User: The target is the UPF0033 domain-containing protein from Alphaproteobacteria.

Target sequence: MTENHSENTLDLSGLLCPLPVLKARKRLEGMAPGAILKVIATDPMSAIDMPHFCNEQGHELLDQQQHGPALIFRIRRS

Starting binder: LSAVLAKLSEEELEMLMRGARRFARKNGVSFEIVMNAVEAVLESREEAARRRLLRILFRGSPERERMRRVFERLLQ

Predicted starting complex, target first:
């Protein structure tokens, strides 16, 4: 039975570069490969920094949305 | 056109947009979202964010040094 009963969410609202990427990196390191992390950030730089991080580390950026000041990322750990 | 981008010459804006388009294609993200972030970072006047933006958008580009001077000018 696959464990899909809750989404891993990391709320990084209010944090500024480089903290959102650093904290996302640490959380992903503790997750199993293939697991999905939802990241919430409000620093505009995260729209650059987070996709860049995913590409460098080989993680898959599944989705990136903007809801007002909030940026929402869904990242699959490699 | 945001107030910060209006301070750029046509050539400088084209150079910035090329970097943003290249980034958007490479990372599979919307050009519109990238440009909104660029505008916001440049408006914020956060030096560390601007330096990181420059490094990421213009890594390996012959235009990096020229764009660095543009970003420095906008900081003032």
């Amino acid at each position: 039975m696959t464990e899909n009963h809750s989404e891993n969410t990391l709320d990084l609202s209010g944090l500024l570069c480089p903290l959102p990427v650093l904290k996302a990196r640490k959380r992903l390191e503790g997750m199993a490969p293939g697991a999905i992390l939802k990241v919430i950030a409000t620093d505009p730089m995260s729209a650059i920094d987070m996709p860049h991080f995913c590409n460098e580390q080989g993680h898959e950026l599944l989705d990136q949305q903007q809801h007002g000041p909030a940026l929402i990322f869904r990242i699959r750990r490699s | 056109l945001s107030a910060v981008l209006a301070k750029l010459s046509e050539e400088e804006l084209e150079m910035l947009m090329r970097g943003a388009r290249r980034f958007a294609r490479k990372n599979g993200v919307s050009f519109e979202i990238v440009m909104n972030a660029v505008e916001a970072v440049l408006e914020s006047r956060e030096e560390a964010a601007r330096r990181r933006l420059l490094r990421i958008l213009f890594r390996g580009s012959p235009e990096r040094e020229r764009m660095r001077r543009v970003f420095e000018r906008l900081l003032q």

Advisor: Every structure and binding outcome discussed here is computed rather than measured.

User: What does N27W+A37M do to the binder?

Advisor: Binder Asn27 rests against target Pro51, and binder Ala37 against target Ile48. The pair is predicted to be strongly deleterious. The candidate cannot be placed reliably on the target, perhaps because one or both larger side chains crowd the interface.

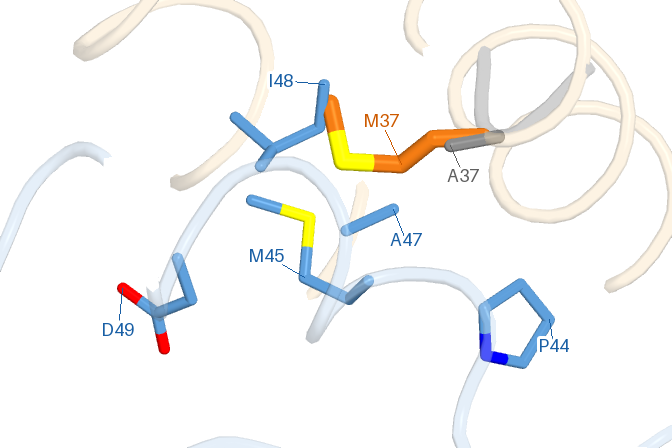
A37M overlaid on the parent's pose, with the old side chain gray, the new one orange, and target residues including Pro44 and Ile48 blue. Here and below, any dashes link polar atoms that lie close in one sampled model; a bond that most other predictions lack is treated as absent in the text.

User: What about L53F?

Advisor: Leu53, in the binder's fourth helix, contacts target Met45 and Ile48. Predicted binding is greatly reduced. Phenylalanine keeps both partners, but other contacts shift, and binder Ala37 loses target Ile48. The ring may be too bulky here.

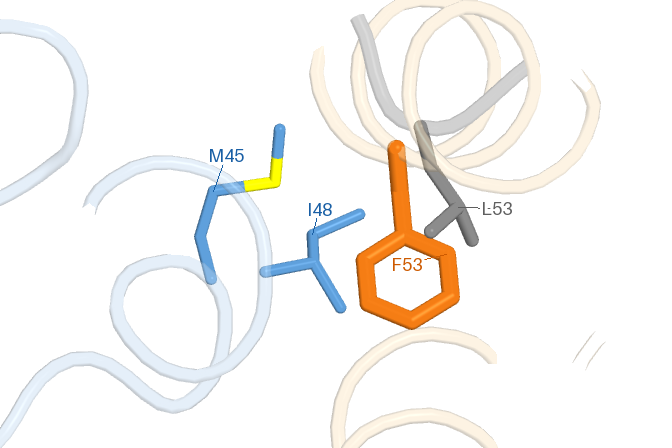
L53F beside target Met45 and Ile48.

User: And V29I?

Advisor: Val29, in a binder loop, touches target Pro51. The substitution is predicted to be neutral and is not kept. Isoleucine makes the same contact, so its extra carbon seems to add little.

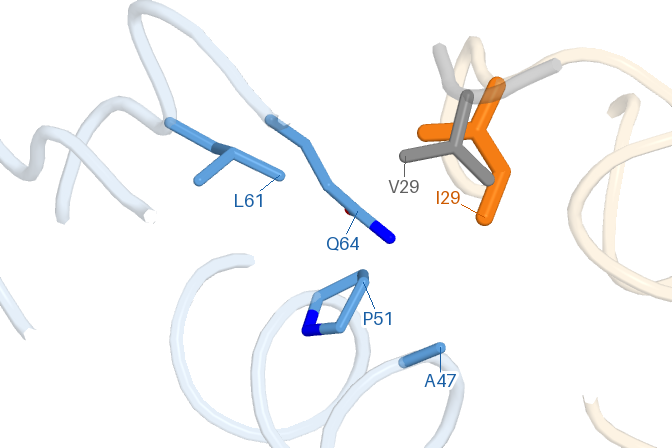
V29I with target Pro51, Leu61 and Gln64.

User: How does K26I+A49E fare?

Advisor: Binder Lys26, in helix two, grazes target Asn55, while binder Ala49, in helix four, grazes target Met45. This candidate comes out behind in the prediction. Binder Ile26 finds no stable partner, and Glu49 lies near the target's Asp43, where two negative charges may repel.

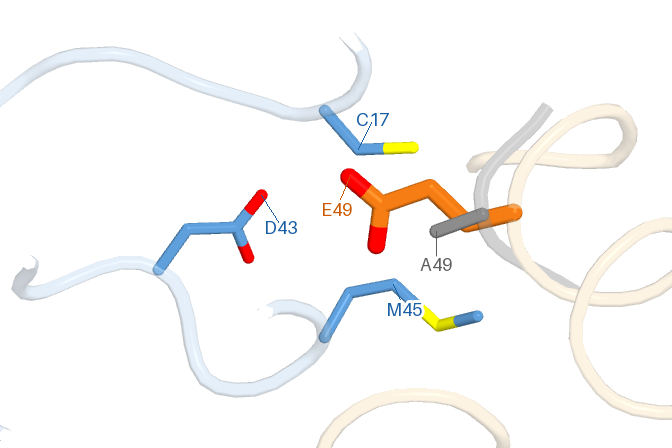
A49E with target Cys17, Asp43 and Met45.

User: What happens with F23Y+A49R?

Advisor: Phe23, in the binder's second helix, lies against target Ile48, Pro51 and His52, and binder Ala49 brushes target Met45. The result is a predicted loss. The tyrosine hydrogen-bonds to the target backbone at Ile48 and His52, and the arginine forms a salt bridge with target Asp43. These polar bonds may not repay the packing lost, including that between binder Leu53 and target Met45.

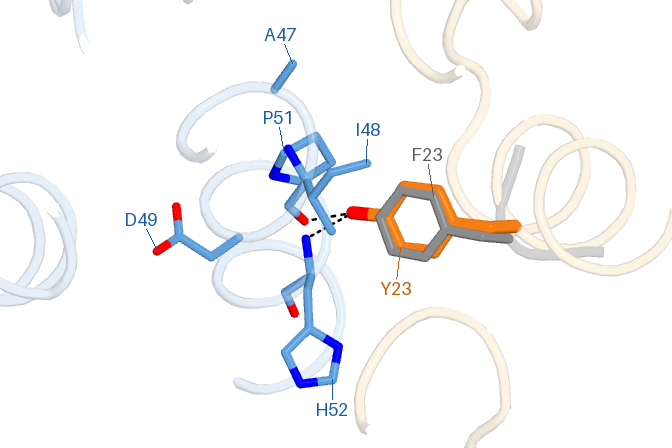
F23Y with target Ile48, Pro51 and His52.

User: What does E10R do?

Advisor: Glu10, in binder helix two, has no consistent partner on the target. Predicted binding is improved, and this candidate becomes the parent sequence. The arginine has no consistent partner either, so contacts do not explain the gain.

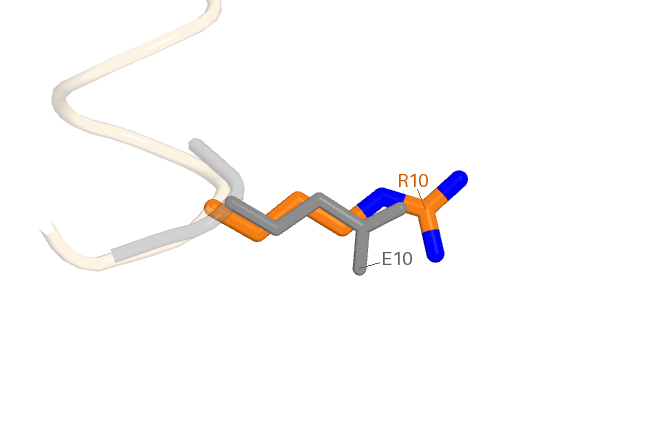
E10R, with no target residue near enough to draw.

User: How about L53Y?

Advisor: Binder Leu53 sits against target Met45 and Ile48. Tyrosine brings a large predicted loss. No reliable binding arrangement emerges, and together with the phenylalanine result, this suggests too little room for an aromatic ring.

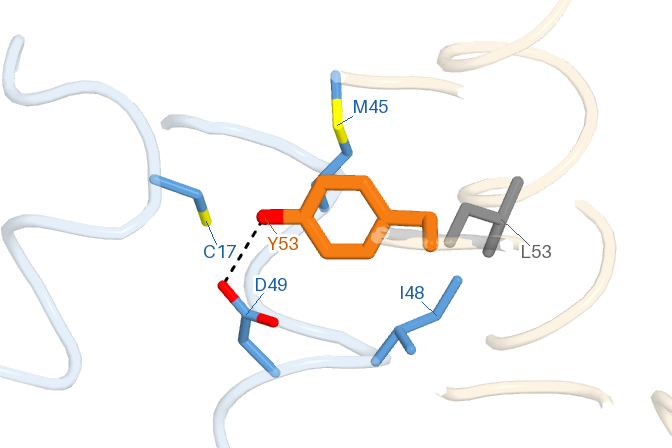
L53Y with target Met45, Ile48 and Asp49.

User: And A37G+L53A?

Advisor: Ala37, in binder helix three, touches target Ile48, while binder Leu53 touches target Met45 and Ile48. The pair is predicted to be beneficial, and both substitutions join the parent sequence. The glycine only skims the target, and the new alanine retains target Met45. Binder Val29 and Ile33 gain contact with target Gln64, although binder Arg52 loses its salt bridge to target Asp49. Smaller side chains may let the binder settle differently, but neither substitution can be credited alone.

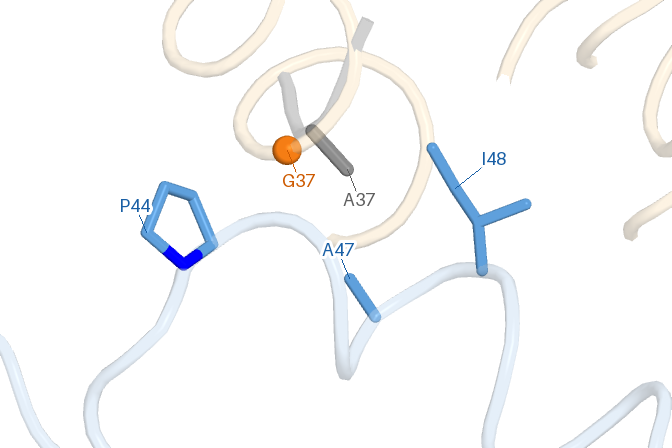
A37G with target Pro44, Ala47 and Ile48.

User: What comes of R52D+I56K?

Advisor: Both sit in binder helix four, where Arg52 contacts target Met45 and Ile56 contacts target Ile48, Asp49 and His52. The candidate falls far behind in the prediction, with no dependable placement. Aspartate could be repelled by target Asp49, and lysine could put a charge where nonpolar packing is needed.

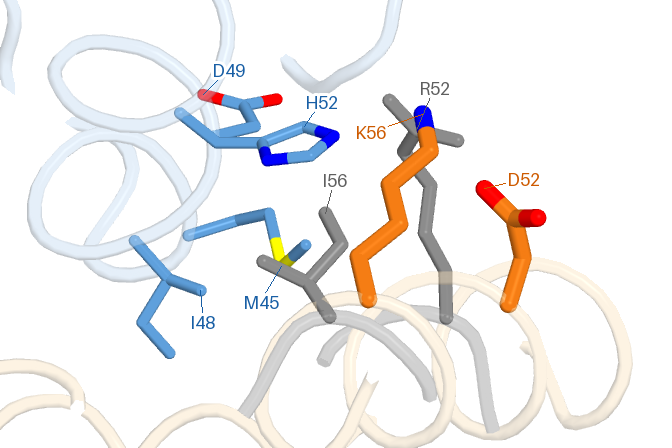
R52D+I56K overlaid on the parent's pose, with target Met45, Ile48, Asp49 and His52.

User: What about V38A+A49V?

Advisor: Val38, in binder helix three, leans on target Ile48, and binder Ala49 just reaches target Cys17 and Met45. This pair comes out ahead in the prediction and is carried into the parent sequence. The new alanine has only a glancing contact with target Ile48, while the new valine fits against target Cys17 and Met45. Covering these sulfur-containing side chains may help, though the two substitutions are not tested separately.

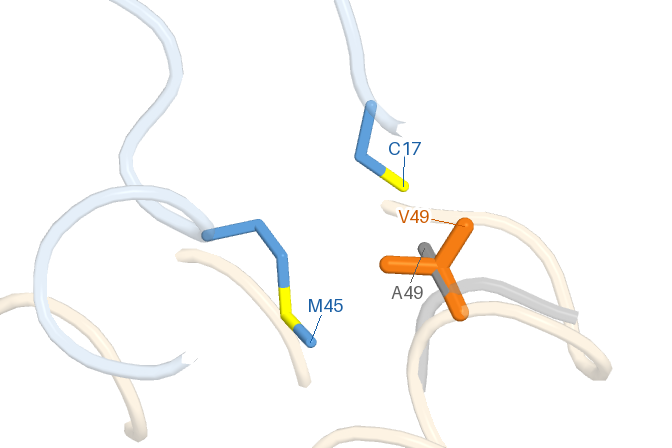
A49V beside target Cys17 and Met45.

User: How does G37A+V49G do?

Advisor: Binder Gly37 skims target Pro44, Ala47 and Ile48, and binder Val49 covers target Cys17 and Met45. Predicted binding is sharply reduced. The alanine meets target Ile48 and binder Arg52 regains its salt bridge, but the new glycine hardly reaches target Met45. Binder Ser30 and Ile33 also lose target Gln64. Lost packing, a shifted binder or both could be responsible.

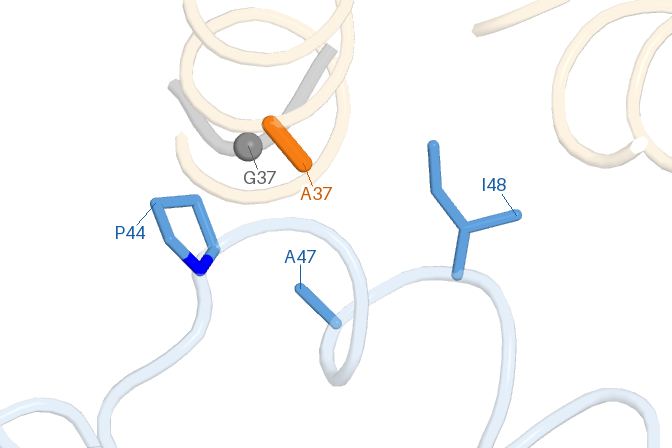
G37A with target Pro44, Ala47 and Ile48.

User: And I56N?

Advisor: Binder Ile56 nestles against target Ile48, Asp49 and His52. Asparagine is predicted to be strongly deleterious. It keeps only target His52, probably because a polar amide is a poor replacement for branched hydrocarbon beside target Ile48.

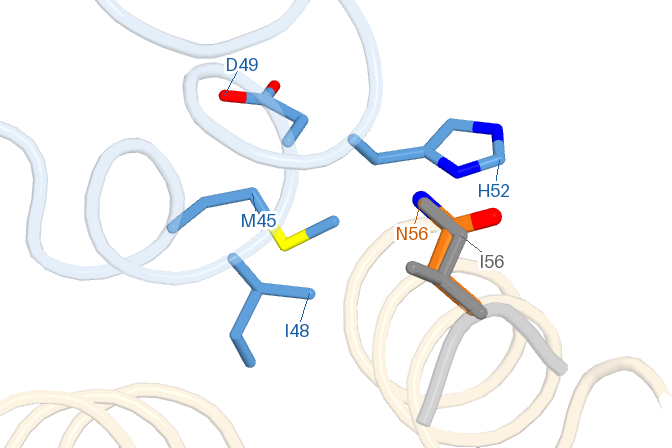
I56N with target Ile48, Asp49 and His52.

User: What does F23D+A40I do?

Advisor: Binder Phe23 covers target Ile48 and Pro51, and Ala40, in binder helix three, touches target Pro44. There is a large predicted loss, and the candidate's position is uncertain. Aspartate may be poorly suited to this nonpolar patch, and isoleucine may crowd target Pro44.

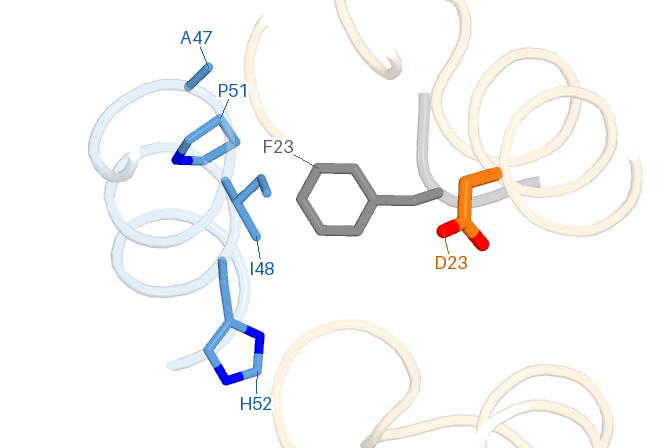
F23D overlaid on the parent's pose, with target Ile48, Pro51 and His52.

User: How about F23Y+A38Q?

Advisor: Binder Phe23 contacts target Ile48 and Pro51, while binder Ala38 grazes target Ile48. The pair comes out far behind in the prediction. With no trustworthy arrangement to inspect, the cause is unclear, but both substitutions add polar groups that may be costly to bury.

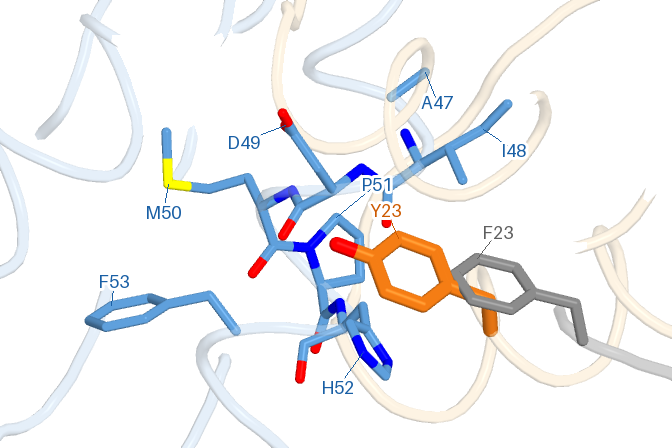
F23Y overlaid on the parent's pose, with target residues including Ile48, Pro51 and His52.

User: What happens with V29A?

Advisor: Binder Val29 now touches target Pro51 and Gln64. Predicted binding is essentially unchanged, and the parent sequence keeps valine. Alanine holds on to target Pro51, and binder Asn27 gains contact with target Asn55, possibly making up for the shorter reach.

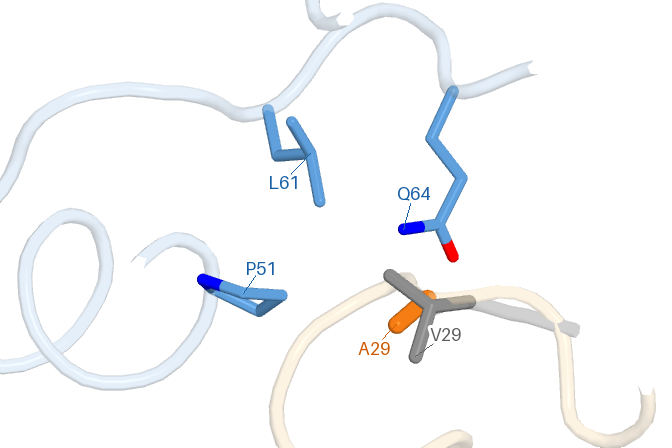
V29A with target Pro51, Leu61 and Gln64.

User: And V29N?

Advisor: Again, binder Val29 starts against target Pro51 and Gln64. Asparagine is predicted to be deleterious. It retains both contacts and adds a hydrogen bond to target Gln64, which may not offset the cost of taking an amide out of water.

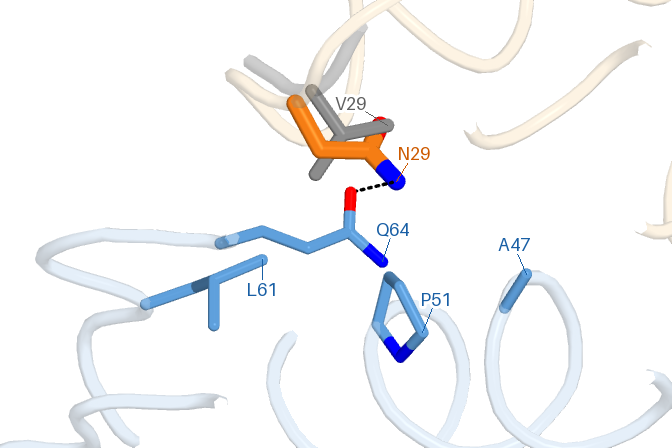
V29N with target Ala47, Pro51, Leu61 and Gln64.

User: Which design is best overall?

Advisor: The design carrying E10R+A37G+V38A+A49V+L53A comes out far ahead of the starting binder in the prediction, and its interface is modelled with confidence.

Its sequence: LSAVLAKLSREELEMLMRGARRFARKNGVSFEIVMNGAEAVLESREEAVRRRALRILFRGSPERERMRRVFERLLQ

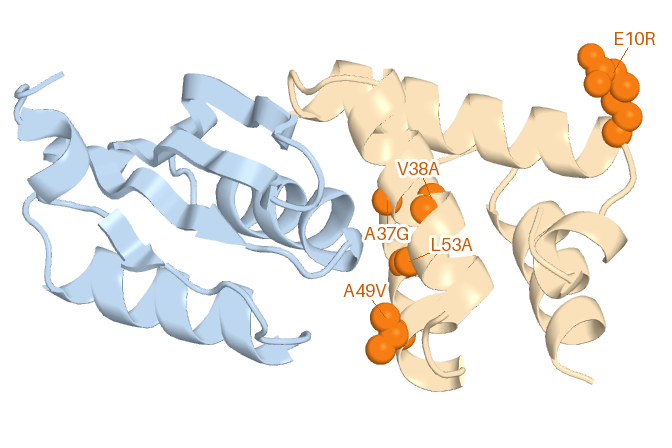
The final complex, with the target pale blue, the binder pale orange, and side chains that differ from the start as orange spheres.

User: What does this target want from a binder?

Advisor: The predictions favor nonpolar coverage of target Pro44, Met45, Ile48 and Pro51. Binder Phe23, Ile56 and Leu57 surround target Ile48, binder Ala40 and Val41 meet target Pro44, and binder Val49 and Ala53 meet target Met45. At the edges, binder Ser30 makes a backbone hydrogen bond to target Gln64, binder Ile33 lies along that same strand, and binder Arg45 pairs with target Asp43.

On the binder, the favored pattern is phenylalanine at 23, isoleucine at 56 and a small or medium nonpolar side chain at 29. Small residues at 37, 38 and 53 and valine at 49 are also favored, though that evidence comes from paired substitutions. Arginine at 10 gives a predicted gain without an evident contact.

The predictions argue against aromatic rings at binder position 53 and asparagine at 29 or 56. Less certainly, they disfavor polar groups at 23 and charge or glycine at 49. An added hydrogen bond or salt bridge does not by itself ensure better predicted binding, and well-fitted nonpolar packing appears to matter more.